Mutating an antibody Fv against a Campylobacter RepL domain protein

The target is the plasmid replication protein RepL domain-containing protein from Campylobacter.

Target sequence: MSNINSLEIYKKILGDKKVSVIEFLAKNHDKNGFITLSVNEICTLTNTSKPTVIQTLKLLDEKFVLKKIKNGVYKLNL

Starting antibody Fv, numbered sequentially along each chain: VH: QVQLVQSGAEVKKPGASVKVSCKAFGYTSDNYLIHWVRQAPGQGLEWVGWIFFDNGTTNYAQKFQGRVTMTRDTSISTAYMELSRLRSDDTAVYYCARKPVLYRDLDIWGQGTMVTVSS VL: DIQMTQSPSSVSASVGDRVTIACRASESSDNYVNWYQQRPGKAPQLLIYADDNLHSGVPSRFSGSGSGTDFTLTINSLQPEDFATYYCQQASLFIATFGGGTKLEIK

In silico complex, binder last:
């Protein structure tokens, strides 16, 4: 019998790179949930392509996990 | 607050390599870049590159690409910069400095490491 | 690839003087400018961040201003401990390009 880790399930659903971006955003916010990083900065710090980062941010916005305030400023719904 | 303590002065011959360490004390967050900045005697500050302490991602100034390697060991909160194929114009004080990911300033600096390259 | 040009490269002044140091970016950007102080034989220290905010513990006689391509550091009522070299830097996450420095010397 093997234990199925929920993170591995998310990786199978979303792919390793999108999960990596989500984990990065969860770690890198101020006390009020703001993330003051551009798409290019997120790409560089996660070693992830620009389309994948944009798609991930769009998905999270669509699911009300975060909101884009303006270019380079996002707010997590904590 | 974080304090950065660097390894001691080094004297090297041309063609050798040097590895400088930068150990963080008093804080455990991995959400920062360690930038390396050098200063030749009587000169200004020159950026060498950075390492993201969380995952080890690096970026080097074009001038140093191919000669510099930056690494870190999270278990001892230490960043490293190795510069190879040294030449006399690499003689400088090498600083490490912290830049928190959400901020754009170098808020904590190490004391500097003098690297002297002479024949 | 924004270059930061500081002027003057050195300035002589007396205790009590007002000194202004200029920093010009080669092109306009949305990035702010930071200022650092370096005393002889010491590491640089953050003085002013994001154009005009004093770092913790920095005396109020220091101020920063500017916009676009032109930024200044002002020291009112110069003190003996202020004789140092001052560097501006574009506040970029990934690049730490500095101006050439301004050495402030006692007259």
């Amino acid at each position: 019998m093997s234990n199925i880790n929920s993170l591995e399930i998310y990786k199978k659903i979303l792919g390793d790179k999108k999960v990596s971006v989500i984990e990065f955003l969860a770690k890198n916010h101020d006390k009020n949930g703001f993330i003051t990083l551009s798409v290019n900065e997120i790409c560089t710090l996660t070693n992830t392509s620009k389309p994948t980062v944009i798609q991930t941010l769009k998905l999270l916005d669509e699911k009300f996990v975060l909101k884009k305030i303006k270019n380079g400023v996002y707010k997590l719904n904590l | 607050q974080v304090q950065l303590v660097q390894s001691g002065a080094e004297v090297k011959k041309p063609g050798a390599s040097v590895k400088v360490s930068c150990k963080a004390f008093g804080y455990t967050s991995d959400n920062y870049l360690i930038h390396w900045v050098r200063q030749a005697p009587g000169q200004g500050l020159e950026w060498v590159g950075w390492i993201f302490f969380d995952n080890g991602t690096t970026n080097y100034a074009q001038k140093f690409q191919g000669r510099v390697t930056m690494t870190r060991d999270t278990s001892i909160s230490t960043a490293y910069m190795e510069l190879s194929r040294l030449r006399s114009d690499d003689t400088a004080v090498y600083y490490c400095a912290r830049k928190p990911v959400l901020y754009r300033d170098l808020d904590i600096w190490g004391q500097g490491t003098m690297v002297t390259v002479s024949s | 690839d924004i270059q930061m040009t500081q002027s003057p490269s050195s300035v002589s002044a007396s205790v009590g003087d007002r000194v202004t140091i200029a920093c010009r970016a080669s092109e306009s950007s949305d990035n702010y400018v930071n200022w650092y102080q370096q005393r002889p034989g010491k590491a640089p220290q953050l003085l002013i961040y994001a154009d005009d905010n004093l770092h913790s513990g920095v005396p109020s006689r220091f101020s920063g201003s500017g916009s676009g391509t032109d930024f200044t550091l002002t020291i009112n009522s110069l003190q003996p401990e202020d004789f140092a070299t001052y560097y501006c830097q574009q506040a970029s996450l990934f690049i730490a390009t500095f101006g050439g420095g301004t050495k402030l010397e006692i007259k």

Every structure and every effect on binding described here is computed, not measured.

1. Heavy-chain Asn31, in CDR-H1, hydrogen-bonds to the backbone of target Lys27 and rests against target Asn28. What does N31R do? Result: The modelled interaction gets much weaker. The model cannot place the variant reliably, so there are no new contacts to interpret. A long, positive side chain may be hard to fit near target Lys27 in this starting design.

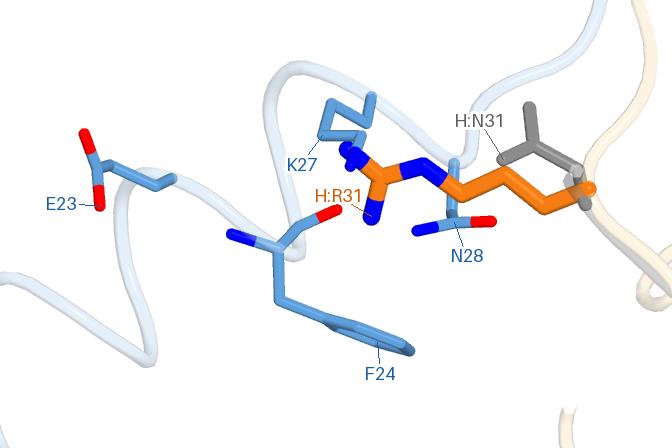
Heavy-chain N31R laid onto the earlier pose, with the old side chain gray, the new one orange, and target Glu23, Phe24, Lys27 and Asn28 blue. Each close-up shows one of several predicted models, with close polar atoms joined by dashes; only those that persist from model to model count as bonds in the text.

2. Light-chain Ala91, in CDR-L3, has no consistent contact with the target. How does A91L fare? Result: It comes out ahead in the prediction and becomes the running best. Leucine makes no lasting contact either, but heavy-chain Leu33 now meets target Leu45, and light-chain Leu93 reaches target Thr44 and Leu45, while light-chain Phe94 leaves Leu45. The added bulk probably acts indirectly, by repositioning its neighbors.

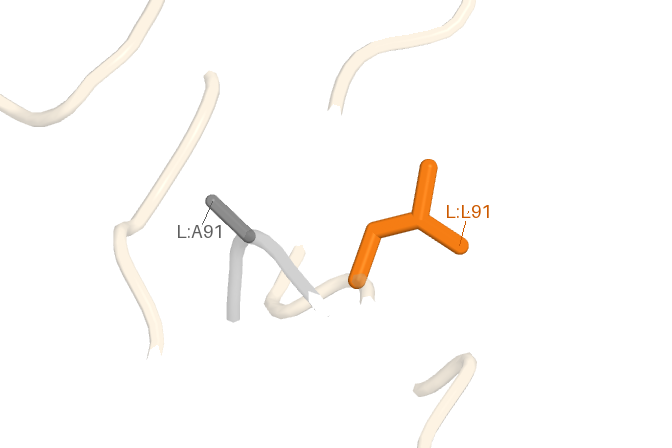
Light-chain A91L, with no target residue near enough to be drawn.

3. Heavy-chain Thr57, in CDR-H2, hydrogen-bonds to target Asn47. What follows from T57I? Result: Computed binding goes up, and the mutation joins A91L in the running best. Isoleucine gives up the hydrogen bond and lies against target Leu45, Thr46 and Asn47. A nonpolar surface covering the end of this helix seems worth more than the polar link.

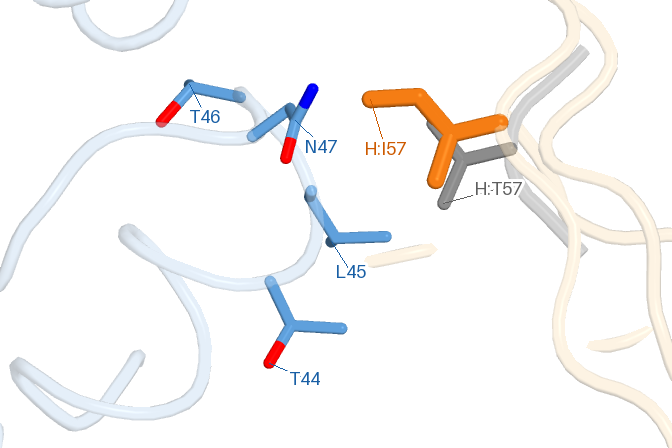
Heavy-chain T57I beside target Thr44, Leu45, Thr46 and Asn47.

4. Heavy-chain Ile57 now covers target Leu45, Thr46 and Asn47. Which way does I57H move the prediction? Result: The variant comes out behind, so isoleucine stays. Histidine hydrogen-bonds to the backbone of target Thr44 and still touches Asn47, but loses Leu45 and Thr46. As with threonine, a hydrogen bond appears to be a poor substitute for nonpolar coverage.

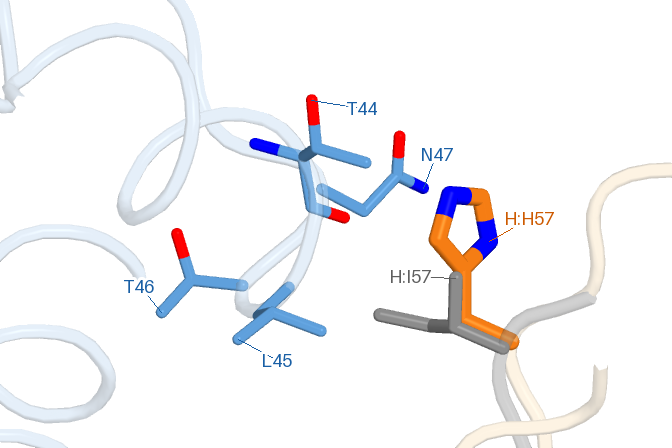
Heavy-chain I57H with target Thr44 through Asn47.

5. Heavy-chain Arg104, in CDR-H3, forms a salt bridge with target Glu41 and a hydrogen bond to the backbone of target Thr36. What happens with R104G? Result: The design is far less likely to bind, by the model, and no dependable bound arrangement emerges. Glycine has no side chain to reach those partners, and it may also loosen the loop.

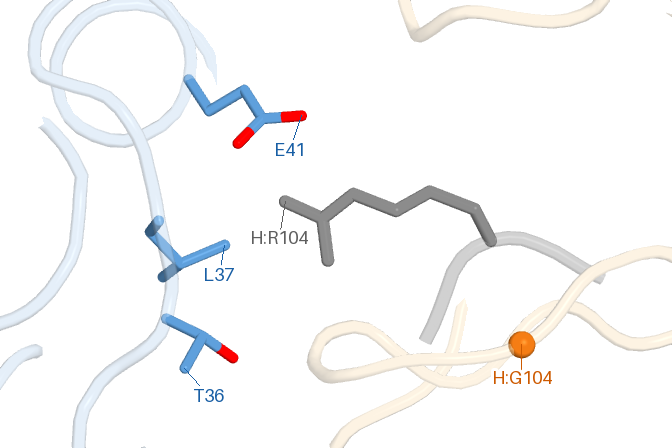
Heavy-chain R104G near target Thr36, Leu37 and Glu41.

6. Take the same heavy-chain Arg104, linked to target Thr36 and Glu41. How does R104Y compare? Result: Computed binding goes down, and arginine is retained. Tyrosine leans on target Glu41 and hydrogen-bonds to it, but the salt bridge and the bond to Thr36 are gone. A neutral hydroxyl apparently replaces only part of what arginine's charged, donor-rich tip supplies.

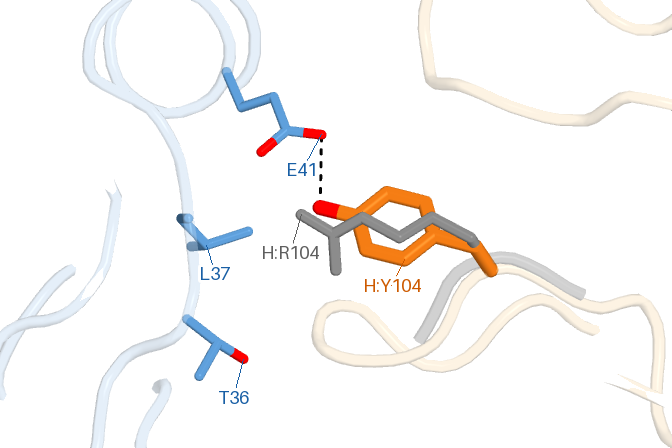
Heavy-chain R104Y with target Thr36, Leu37 and Glu41.

7. Heavy-chain Leu102, in CDR-H3, nestles among target loop residues Asn28, His29, Asp30 and Leu37. What is the effect of L102Q? Result: The mutation is computed to be strongly unfavorable. Glutamine hydrogen-bonds to the target backbone at Asn28 and Thr36 and touches His29, but no longer meets Asp30 or Leu37. The new bonds probably fail to repay the lost packing and the cost of stripping water from an amide.

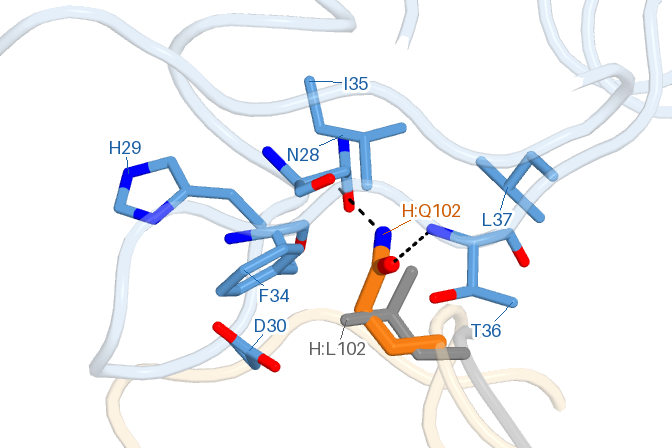
Heavy-chain L102Q among target Asn28, His29, Asp30, Thr36 and Leu37.

8. Suppose heavy-chain Leu102, against those same target loops, is shortened instead. What does L102A give? Result: It falls far behind in the prediction. Alanine reaches only target His29. Heavy-chain Asn31 and Val101 pick up contacts, but heavy-chain Leu33, Trp50 and Asp54 lose theirs with target Leu45, Thr44 and Lys27, respectively. Leucine's bulk may help seat the whole interface.

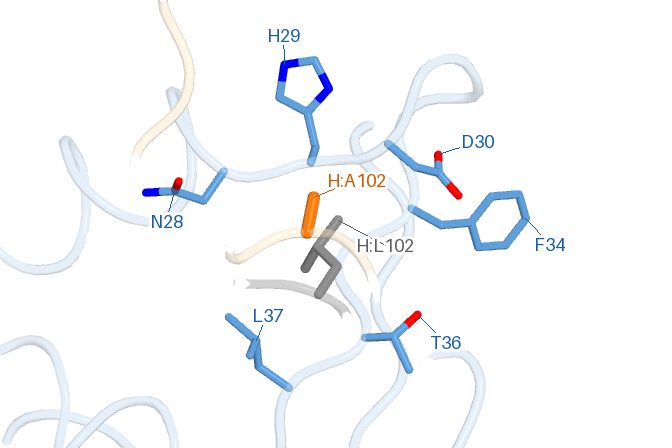
Heavy-chain L102A facing target Asn28, His29, Asp30 and Leu37.

9. Heavy-chain L102F puts an aromatic ring where leucine meets target Asn28, His29, Asp30 and Leu37. How does the model respond? Result: Predicted binding drops sharply. The ring adds target Ile35 and Thr36 but loses Asp30. Heavy-chain Arg104 loses its bond to target Thr36, and heavy-chain Ile57 and Val101 part from target Leu45 and Asn28, respectively. The ring probably crowds the site, so shape seems to matter along with hydrophobicity.

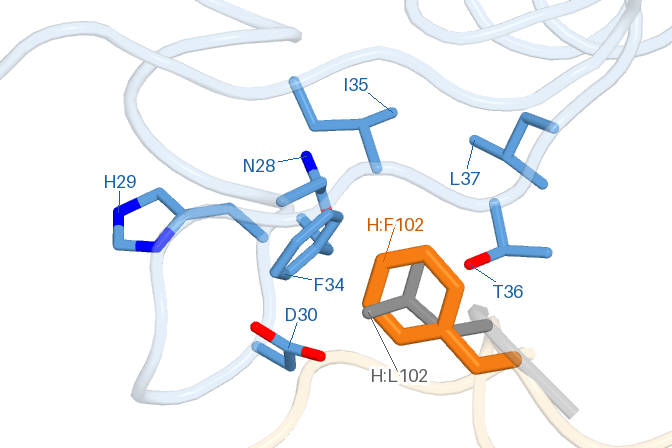
Heavy-chain L102F with target Asn28, His29, Ile35, Thr36 and Leu37.

10. In the running best, heavy-chain Asn31 touches target Asn28 and hydrogen-bonds to it. What does N31R do in this setting? Result: Computed binding is about unchanged, and asparagine stays. Arginine lies along target Lys27 and Asn28, close to the lysine's like charge. Heavy-chain Asp54 loses its salt bridge to that lysine, while heavy-chain Val101 gains target Leu45, so gains and losses may cancel. The contrast with step 1 suggests that a mutation's cost depends on the surrounding design.

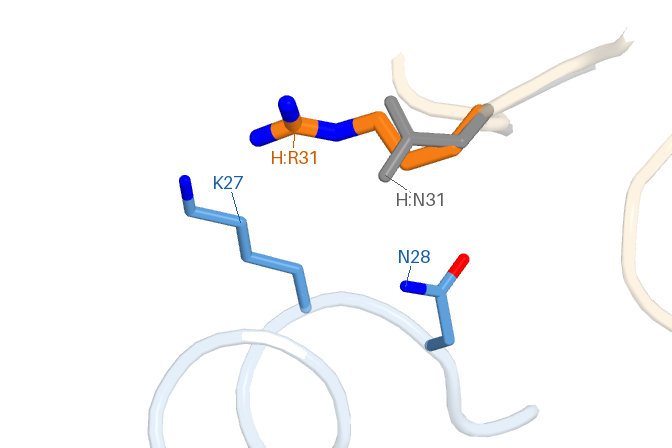
Heavy-chain N31R next to target Lys27 and Asn28.

11. Return to heavy-chain Leu102 and its target partners Asn28, His29, Asp30 and Leu37. What about L102N, similar in size but polar? Result: The modelled interaction gets weaker. Asparagine trades leucine's packing for hydrogen bonds to the target backbone at Asn28 and Thr36, and heavy-chain Ile57 slips off target Asn47. Matching the size is apparently not enough without the nonpolar surface.

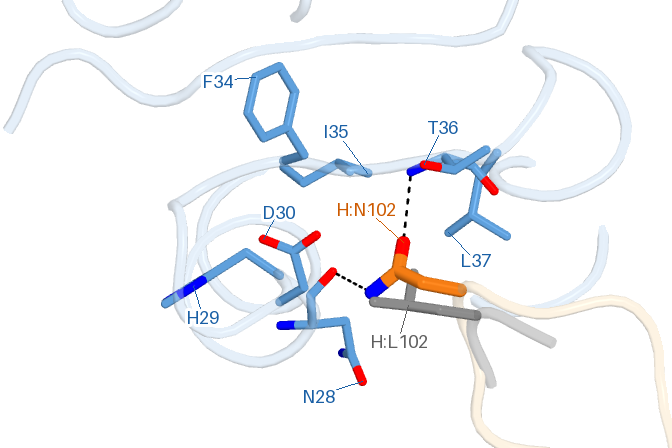
Heavy-chain L102N amid target Asn28, His29, Asp30, Thr36 and Leu37.

12. Light-chain Phe94, in CDR-L3, sits against target Asn40, Glu41 and Thr44. Where does F94H land? Result: It comes out about level in the prediction and is not adopted. Histidine hydrogen-bonds to the backbone of target Glu41 and contacts Glu41, Thr44 and Leu45. Among other shifts, light-chain Leu93 exchanges target Thr44 and Leu45 for Asn40. Contacts seem to be redistributed with no net benefit.

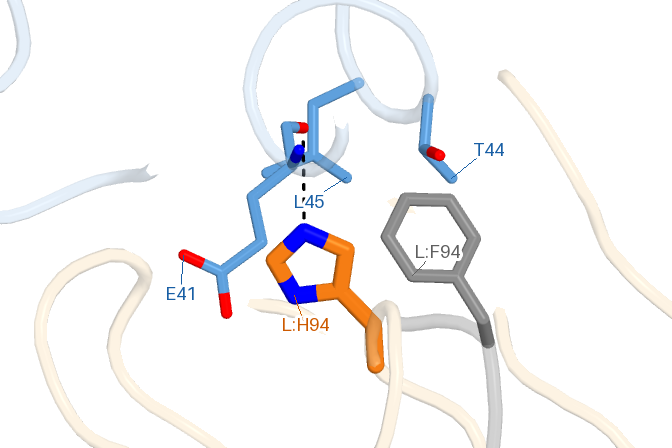
Light-chain F94H, with the old binder laid onto the new pose, near target Glu41, Thr44 and Leu45.

13. Light-chain Leu93 lies along the target helix at Glu41, Thr44 and Leu45. What comes of L93Y? Result: By the model, this variant is less likely to bind. Tyrosine touches target Asn40 instead, light-chain Phe94 shifts from that residue to target Leu45, and heavy-chain Ile57 loses Leu45. The long, flat ring may not fit where the branched leucine does.

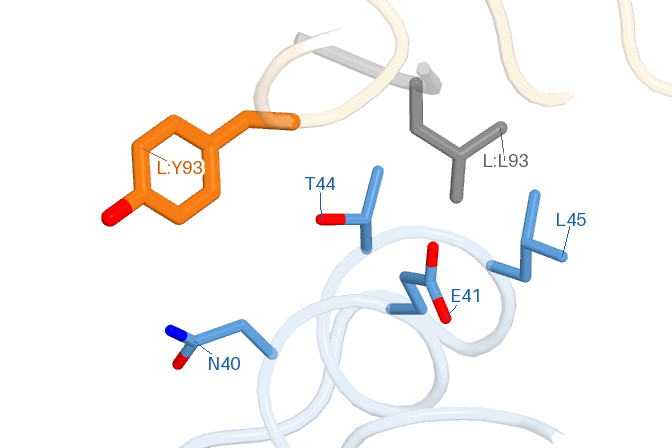
Light-chain L93Y alongside target Asn40, Glu41, Thr44 and Leu45.

14. Light-chain Phe94 still contacts target Asn40, Glu41 and Thr44. What does the flexible, charged side chain of F94K bring? Result: The modelled interaction gets stronger, and the mutation enters the running best. Lysine keeps no persistent contact with the target, so the contacts do not explain the gain. Longer-range attraction to target Glu41 is one possibility. Together with the histidine variant, this suggests that the phenyl ring is dispensable.

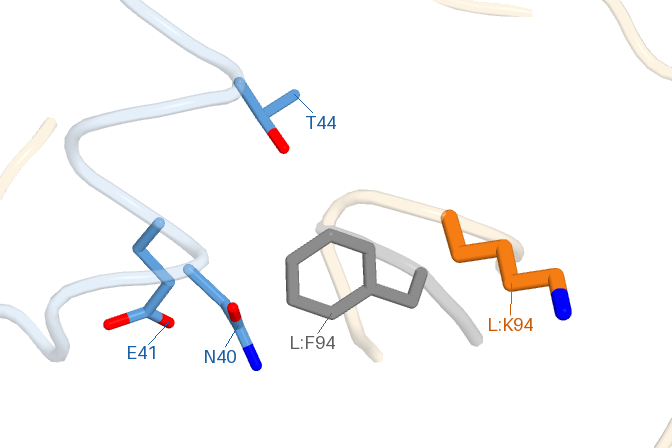
Light-chain F94K with target Asn40, Glu41 and Thr44.

15. Heavy-chain Phe52, in CDR-H2, presses against target Phe24 and Leu45. What does adding a hydroxyl through F52Y do? Result: Predicted binding holds roughly steady, and phenylalanine remains. Tyrosine preserves those contacts and adds a hydrogen bond to target Asn28. The ring probably does the work, with the new bond merely offsetting bonds to water.

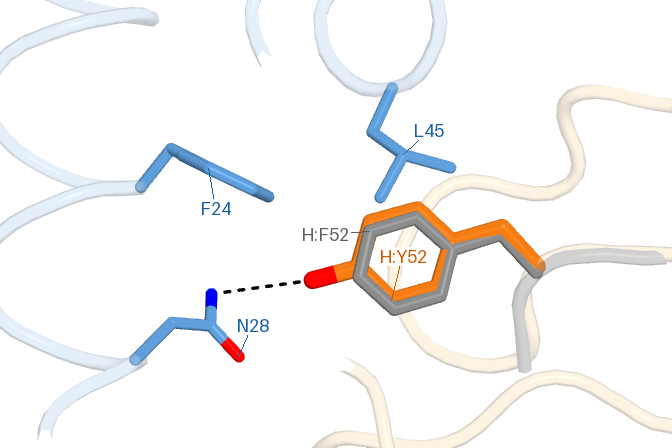
Heavy-chain F52Y near target Phe24, Asn28 and Leu45.

16. Heavy-chain Asp54, also in CDR-H2, forms a salt bridge with target Lys27. How does D54Y turn out? Result: Computed binding goes down steeply. Tyrosine rests against the lysine without pairing its charge, and heavy-chain Asn31 loses its hydrogen bond to target Asn28. The lost charge is a likely cause, though the bridge also disappears in step 10 at no net cost, so the ring's bulk may contribute.

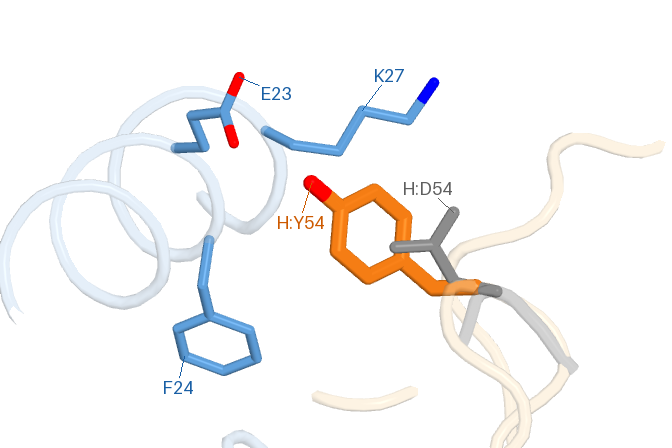
Heavy-chain D54Y beside target Glu23, Phe24 and Lys27.

17. With light-chain Lys94 in place, heavy-chain Leu102 still meets target Asn28, His29, Asp30 and Leu37. How does L102N fare now? Result: It comes out far behind in the prediction, a larger setback than in step 11. Asparagine again bonds to the target backbone at Asn28 and Thr36. Lost nonpolar packing remains the likely cause, though the contacts do not show why the penalty grows.

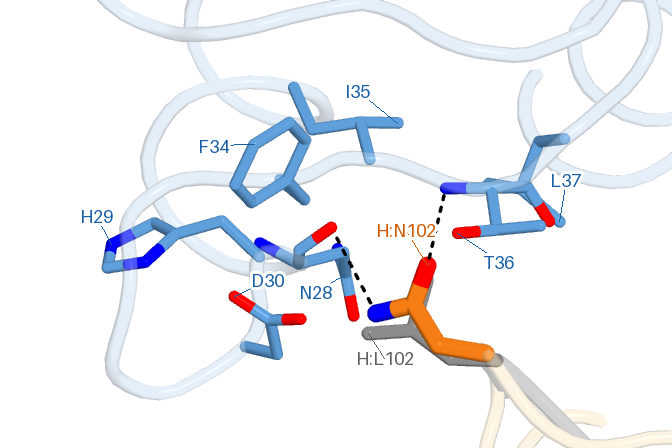
Heavy-chain L102N with target Asn28, His29, Asp30, Thr36 and Leu37.

18. Light-chain Leu93 continues to touch target Glu41, Thr44 and Leu45. What happens with L93W? Result: The mutation is computed to be highly unfavorable. Tryptophan contacts target Asn40, Glu41 and Thr44 but misses Leu45, and heavy-chain Arg104 loses its bond to the backbone of target Thr36. Like tyrosine, it seems too bulky to take leucine's place on the helix.

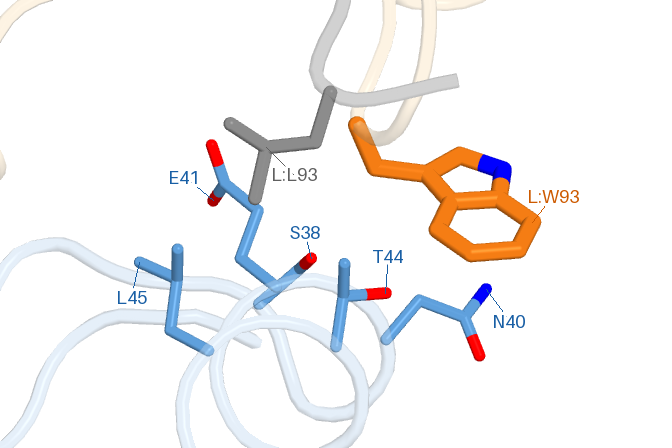
Light-chain L93W near target Ser38, Asn40, Glu41, Thr44 and Leu45.

The best design overall carries heavy-chain T57I and light-chain A91L+F94K. It comes out far ahead of the start in the prediction, and its interface is modelled with confidence.

Final sequence: VH: QVQLVQSGAEVKKPGASVKVSCKAFGYTSDNYLIHWVRQAPGQGLEWVGWIFFDNGITNYAQKFQGRVTMTRDTSISTAYMELSRLRSDDTAVYYCARKPVLYRDLDIWGQGTMVTVSS VL: DIQMTQSPSSVSASVGDRVTIACRASESSDNYVNWYQQRPGKAPQLLIYADDNLHSGVPSRFSGSGSGTDFTLTINSLQPEDFATYYCQQLSLKIATFGGGTKLEIK

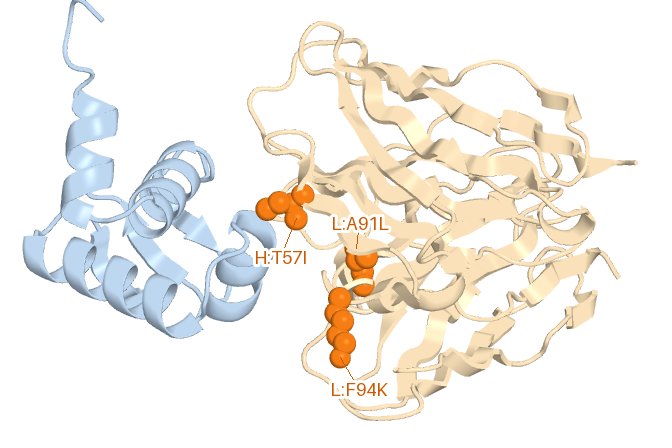
The whole final complex, with the target pale blue, the binder pale orange, and the side chains of heavy-chain T57I and light-chain A91L+F94K as orange spheres.

What, then, does this target want from a binder? The predictions favor nonpolar side chains of the right size, supported by complementary charges. In CDR-H3, they favor heavy-chain Leu102 against target Asn28, His29, Asp30 and Leu37, and heavy-chain Arg104 reaching target Glu41 and the Thr36 backbone. Opposite target Lys27, they favor the acidic heavy-chain Asp54.

Around target Leu45, the modelled interface gathers heavy-chain Leu33, Trp50 and Phe52 and light-chain Leu93, with heavy-chain Ile57 covering target Thr46 and Asn47. Heavy-chain Asn55 and Val101 also make contact but, like Leu33 and Trp50, are untested. Tyrosine serves about as well at heavy-chain position 52. Leucine at light-chain position 91 and lysine at 94 are favored even without lasting target contact.

The predictions argue against smaller, aromatic or polar replacements for heavy-chain Leu102, large rings at light-chain position 93, and uncharged replacements for heavy-chain Asp54 or Arg104. At heavy-chain positions 57 and 102, they favor keeping well-fitted nonpolar contact over trading it for a hydrogen bond.